The target is a hydrophobin from Sordariales.

Target sequence: MQVTTFAILTAALAGNALAIGDCVPGRFYCGFTFLDSQTNIARWRPILEGALDAAHPPVSHSLISDVLYICQTPTSVIVDEACPLFDNKRCQPKESTLCGGPNGVNACCAK

Starting binder sequence: NLDREFKRFRKFYRDFTNEQFARYERIAARASSSSSSSSSSEAEEIARELEEIRQKFVEAFRLYQRIRALQ

A model of the two together, with the target as the first chain:
Amino acid sequence: MQVTTFAILTAALAGNALAIGDCVPGRFYCGFTFLDSQTNIARWRPILEGALDAAHPPVSHSLISDVLYICQTPTSVIVDEACPLFDNKRCQPKESTLCGGPNGVNACCAK
Amino acid sequence: NLDREFKRFRKFYRDFTNEQFARYERIAARASSSSSSSSSSEAEEIARELEEIRQKFVEAFRLYQRIRALQ
Repeated sequence: MQVTTFAILTAALAGNALAIGDCVPGRFYCGFTFLDSQTNIARWRPILEGALDAAHPPVSHSLISDVLYICQTPTSVIVDEACPLFDNKRCQPKESTLCGGPNGVNACCAK
Repeated sequence: NLDREFKRFRKFYRDFTNEQFARYERIAARASSSSSSSSSSEAEEIARELEEIRQKFVEAFRLYQRIRALQ
């Protein structure tokens, strides 16, 4: 009983099992990770566009997939870095060895 | 300068949270592999360790938010 309860909490805290489409507050994500299906595009594109508009300075929507966001609440993000604007980097998924993967939880900007 | 210090902090934050996730995975694997972990004191200790890791994530994120606000 108690071991089963901890296994459920473990899966939820691993991030990918919370709710498909929700993010884990404090973790970094690339835009393309949010925009991986028609359902997620409909949900997340307006949210990501709002974050790009709110950035200082604002970031072009054309970069939406290649921006590194940090999750604020399960349904909101802010821009951390527009990867292509600095050092010609690209947003790398959390599984990339460039971000310390494959067992890491955070995406990053890297070449 | 402040930009370089913030970049160093962001790298530290990512590395720190990745390390806490790895620790979390090792504890979770131990709990899942032990079919005899029905003892309430053992389960309570595992729960306490997992909660400690969760609190470290929360604290690191709050620090990130405060430093971000200085920009």

All structures and binding outcomes here are computational predictions, and none has been measured.

## Candidate 1

Y13->E + F21->S + S40->T + F61->A is predicted to be harmful relative to the starting binder, which is the template until a candidate improves on it. In the template, binder Y13 lies against target G26 and F28, F21 against target A14 and V105, and F61 against target P25, G26 and I70. The candidate cannot be placed reliably, plausibly because so much aromatic surface is gone.

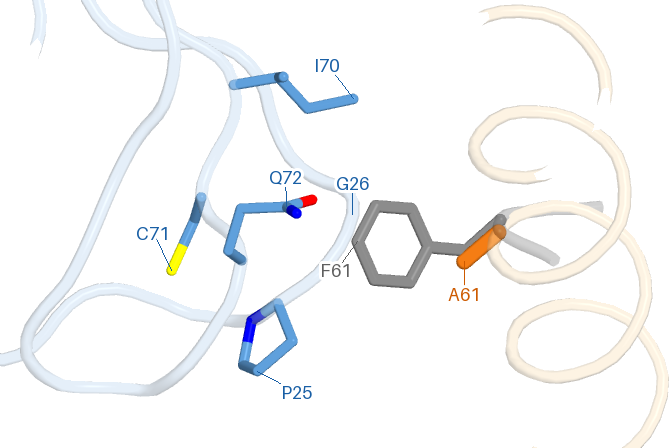
F61->A, overlaid on the template's pose near target P25, G26 and I70, with the old side chain gray, the new one orange and target residues blue. Throughout, dashed lines are the polar contacts of just the one model drawn; the description keeps to bonds found in a majority of the models.

## Candidate 2

A28->L + S37->Y is predicted to be harmless but brings no gain, so the template stays. Binder A28 rests on target T10, whereas leucine finds no lasting partner, and loop position 37 has none before or after. The alanine contact seems dispensable.

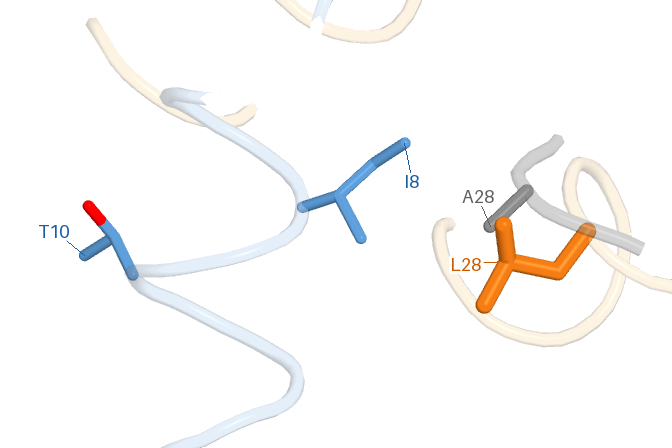
A28->L beside target I8 and T10.

## Candidate 3

For Y24->A + S33->E + Q55->E + R68->K, the predicted effect is neutral. Binder position 24 gives up a hydrogen bond to the backbone of target L9 and packing against T10 and L13. Binder K68 keeps arginine's contacts with target I78 and V79 and adds a bond to the D80 backbone. Either the tyrosine matters little or the changes offset one another.

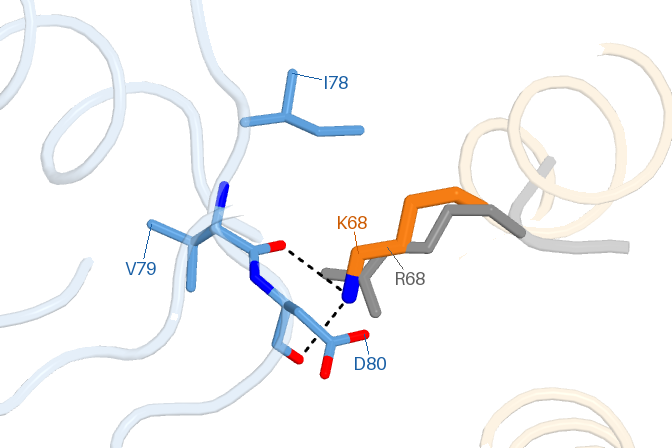
R68->K with target I78, V79 and D80.

## Candidate 4

Y13->E + F21->N is predicted to be harmful. No trustworthy pose emerges, even with binder F61 intact. Two rings that covered target G26, F28, A14 and V105 become smaller polar groups, which probably suit that largely nonpolar surface less well, though neither mutation can be blamed alone.

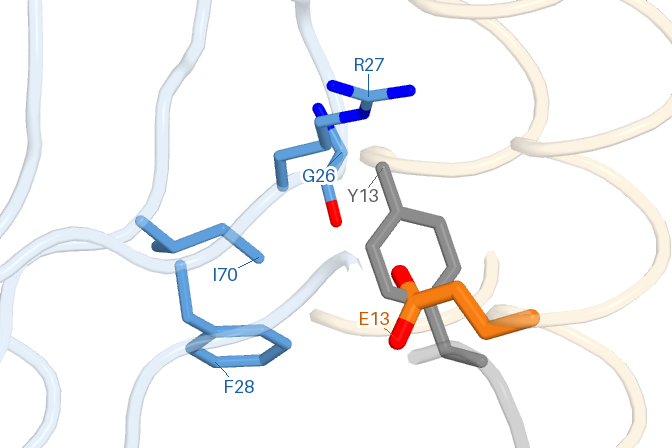
Y13->E among target G26, R27, F28 and I70.

## Candidate 5

The pair Y64->W + R68->D is predicted to be harmful. In the template, binder Y64 covers target F28 and I70 and hydrogen-bonds to D80, while binder R68 meets target I78 and V79. The new pose is uncertain. Tryptophan lacks the tyrosine hydroxyl, and aspartate may be repelled by target D80.

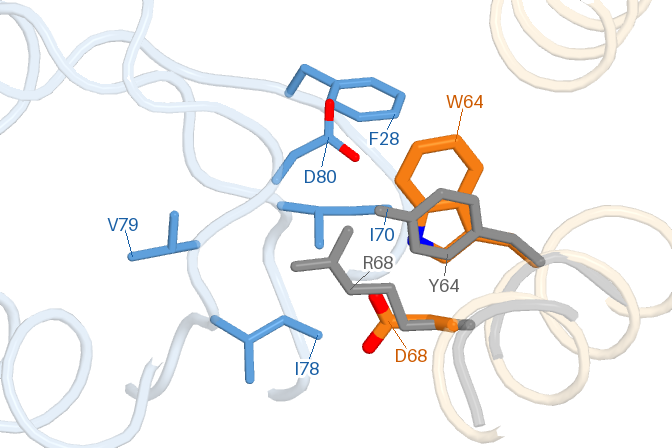
Y64->W + R68->D, overlaid on the template's pose near target F28, I70, I78 and D80.

## Candidate 6

R4->E + F21->Q + Y24->A + R68->K is predicted to be helpful and becomes the template. The pose shifts. Binder Q21 retains the contact with target V105 and hydrogen-bonds to R27, which phenylalanine cannot do. Binder K68 lies along target I78 and D80, forming a salt bridge and a backbone hydrogen bond with the latter. Binder A24 keeps only target L13, and E4 has no stable partner. Since the mutations at 24 and 68 also appear in neutral candidate 3, Q21 is a plausible contributor, but it is not isolated.

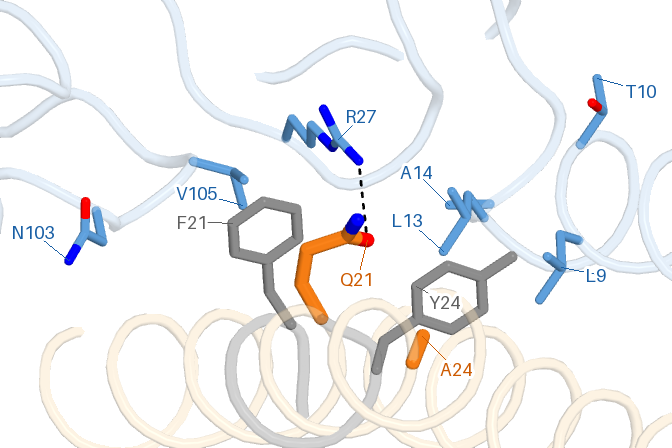
F21->Q + Y24->A with target L13, A14, R27 and V105.

## Candidate 7

Adding Q20->L + E44->R is predicted to be helpful, and both mutations join the template. Neither position engages the target before or after, although binder R14 gains a backbone hydrogen bond with target N106. Direct contacts at the mutated sites do not explain the gain.

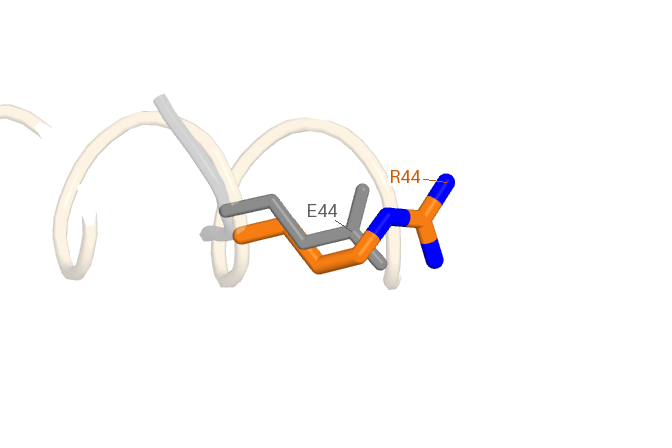
E44->R, with no target residue near enough to draw.

## Candidate 8

Q21->N + F61->L is predicted to be very harmful, and the binder has no dependable placement. Asparagine is one carbon shorter than glutamine and may fall short of target R27. Leucine probably cannot replace the broad ring that binder F61 lays across target P25, G26, I70 and Q72.

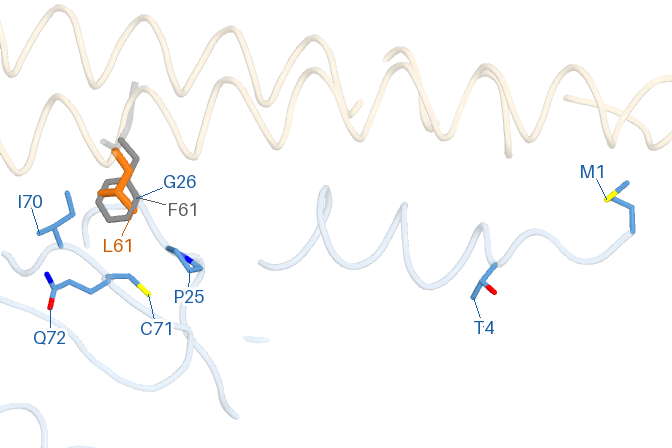
F61->L facing target P25, G26, I70 and Q72.

## Candidate 9

With F57->M + Q65->D, the predicted effect is strongly harmful. Binder Q65 hydrogen-bonds to target Q72, which the shorter aspartate only grazes, and binder R14 loses its backbone bond with target N106. Position 57 has no persistent target contact in either form. The added negative charge or altered packing within the binder could be responsible.

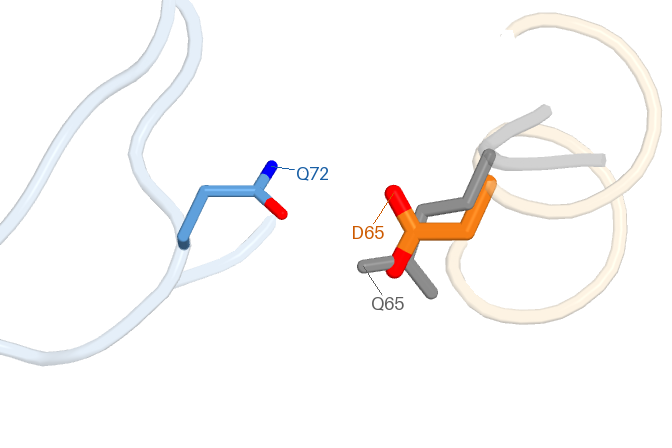
Q65->D next to target Q72.

## Candidate 10

F9->V + Q21->E + E25->N + V58->E is predicted to be harmless, leaving the template unchanged. In a shifted pose, binder E21 trades the hydrogen bond to target R27 for a salt bridge and touches F6 as well as V105. Glutamate matches glutamine's length, so it can plausibly do the same job. The other sites make little or no contact.

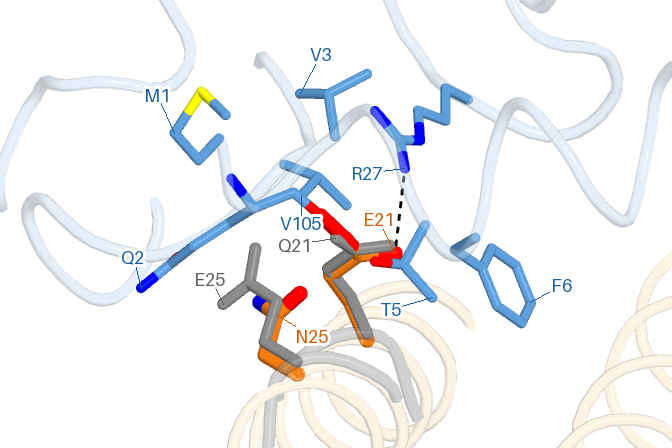
Q21->E + E25->N near target T5, F6, R27 and V105.

## Candidate 11

A28->L + F57->Y is predicted to be helpful and is carried forward. Where binder F57 has no lasting contact, Y57 hydrogen-bonds to the backbone of target P25 and sits against G26. Binder L28 merely brushes target L13 and A14. The new hydroxyl is the likelier cause, although the mutations arrive together.

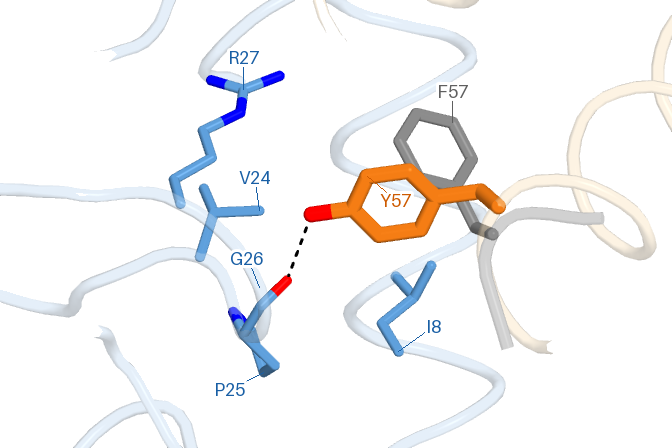
F57->Y alongside target V24, P25, G26 and R27.

## Candidate 12

L50->R + Y57->I is predicted to be very harmful. Binder R50 gains packing against target L9 and L13, but isoleucine loses tyrosine's hold on target P25 and G26. The bond from binder Q65 to target Q72 also disappears. Extra contact with the target's helix apparently does not compensate.

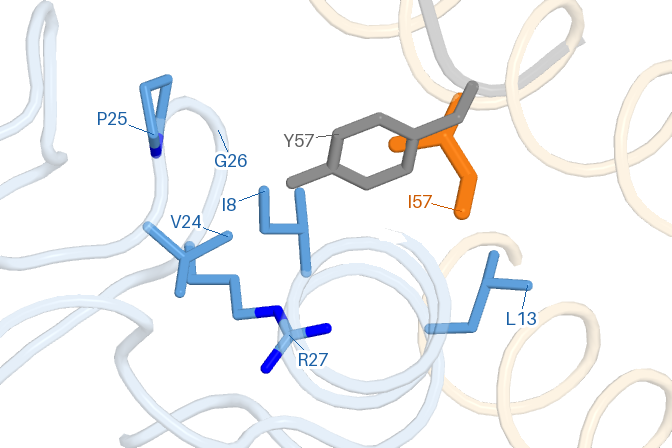
Y57->I with target L13, P25 and G26.

## Candidate 13

The combination A43->L + Q65->M is predicted to be harmless and is not kept. Binder M65 exchanges the hydrogen bond to target Q72 for nonpolar contact with I70 and I78, while binder K68 gains a bond to the target V79 backbone. This looks like an even trade, with position 43 uninvolved.

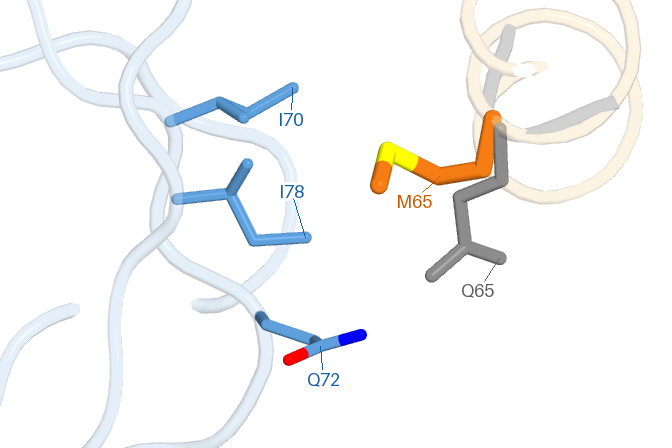
Q65->M among target I70, Q72 and I78.

## Candidate 14

R14->H + N18->H + Y57->E + V58->Q is predicted to be severely harmful. The pose moves, binder H14 loses arginine's reach to target C108, and H18 loses asparagine's hydrogen bonds to target V105 and N106. Binder E57 leaves target P25 and G26 for a salt bridge with R27. That charge pair seems a poor substitute for a close fit to both target loops.

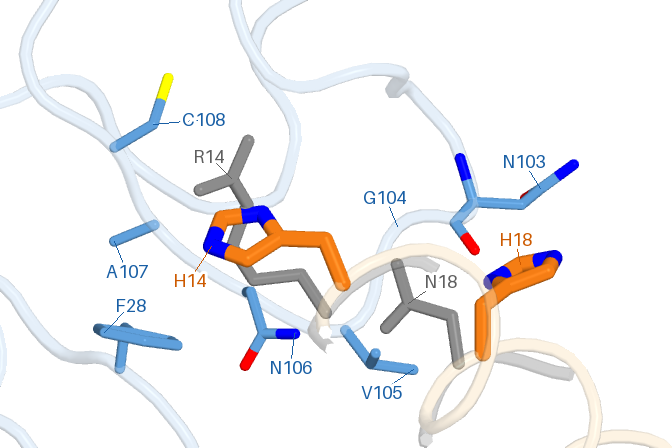
R14->H + N18->H against target F28 and the stretch from N103 to C108.

## Candidate 15

R23->Q + E49->Q is predicted to be neutral, so the template stands. Neither binder position holds on to the target before or after, which fits the lack of effect.

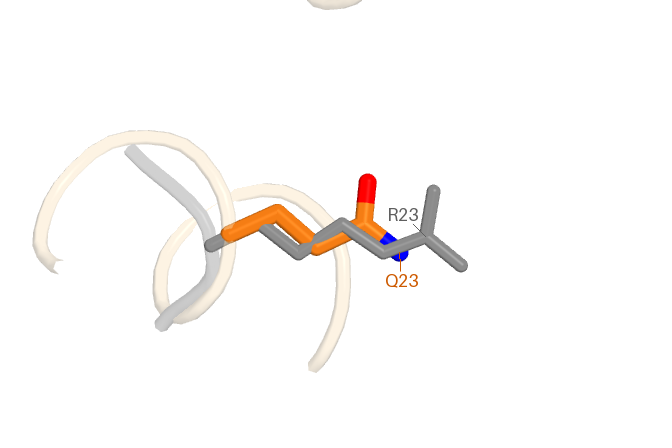
R23->Q, with no target residue within drawing range.

## Candidate 16

Together, Y13->L + L50->A are predicted to be very harmful, and no reliable pose results. In the template, binder Y13 bonds to the backbone of target G26 and leans on F28, whereas binder L50 only skims target L13. Losing the tyrosine is the more obvious explanation, though alanine could also loosen the binder's own helix packing.

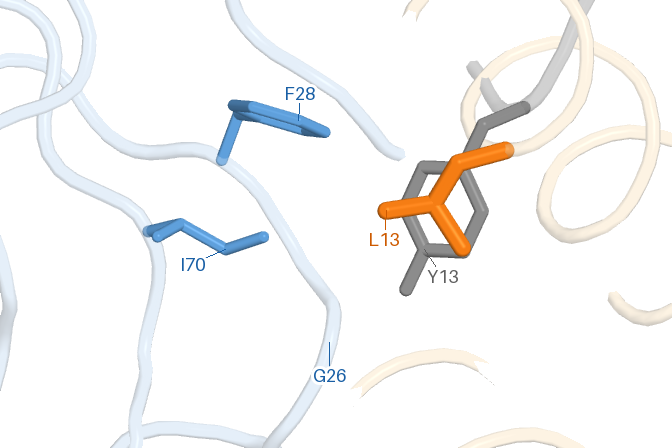
Y13->L beside target G26, F28 and I70.

## Candidate 17

Y57->H + Y64->L is predicted to be strongly harmful. Binder H57 hardly reaches target P25, and L64 still covers target F28 and I70 but cannot hydrogen-bond to D80. The pose shifts, and binder F61 loses target I70 despite some new packing elsewhere. Tyrosine's length and hydroxyl probably matter at one or both sites.

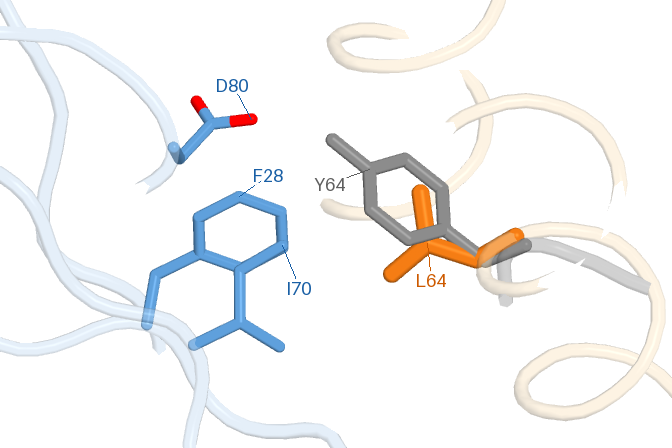
Y64->L with target F28, I70 and D80.

## Candidate 18

For R44->E + Y57->F + V58->E + K68->A, the predicted result is very harmful. In an altered pose, binder F57 rests on target P25 and G26 without the hydrogen bond, and A68 loses target I78 and D80 entirely. Either loss may count, as may the binder's more negative charge, although neither new glutamate contacts the target consistently.

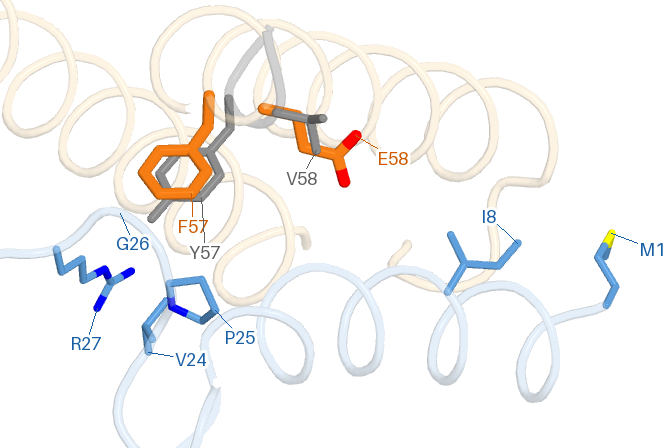
Y57->F + V58->E near target M1, P25 and G26.

## Candidate 19

Q21->E + Y64->M is predicted to be harmful. Binder E21 keeps target V105 and forms a salt bridge with R27, but binder M64 scarcely meets target F28 and I70 and loses the D80 bond. Binder F61 and K68 also lose some packing. Since candidate 10 tolerates E21, methionine is the stronger suspect.

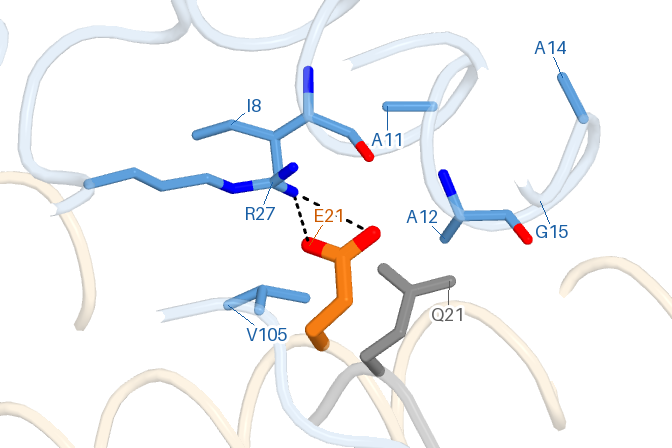
Q21->E with target A12, R27 and V105.

## What this target wants

The best design is candidate 11, which is predicted to bind far better than the start. It carries R4->E + Q20->L + F21->Q + Y24->A + A28->L + E44->R + F57->Y + R68->K.

Final binder sequence: NLDEEFKRFRKFYRDFTNELQARAERILARASSSSSSSSSSEAREIARELEEIRQKYVEAFRLYQRIKALQ

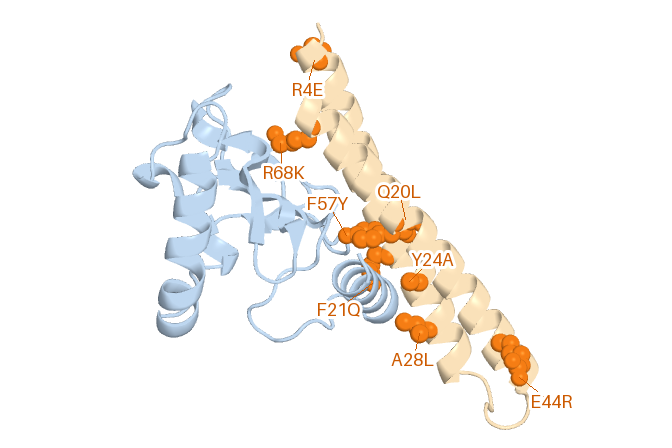
The final complex, with the target pale blue, the binder pale orange and side chains that differ from the start as orange spheres.

The predictions favor aromatic side chains over the target patch formed by P25, G26, F28 and I70. Binder F61 supplies broad packing, while Y13, Y57 and Y64 combine packing with hydrogen bonds to the target's G26 backbone, P25 backbone and D80, respectively.

Around that center, they favor matched polar groups. Binder R14, T17 and N18 hold the target stretch from G104 to C108. Binder R10 pairs with target D80 and E81, and lysine or arginine at binder position 68 suits the same acidic edge, although R10 and T17 are never varied. Binder position 21 accepts glutamine or glutamate facing target R27, and position 65 accepts glutamine or methionine.

The predictions disfavor replacing the central rings with smaller or charged side chains, removing their hydroxyls, and placing aspartate at binder position 65 or 68. Because every candidate combines mutations, each of these single-position preferences remains an inference.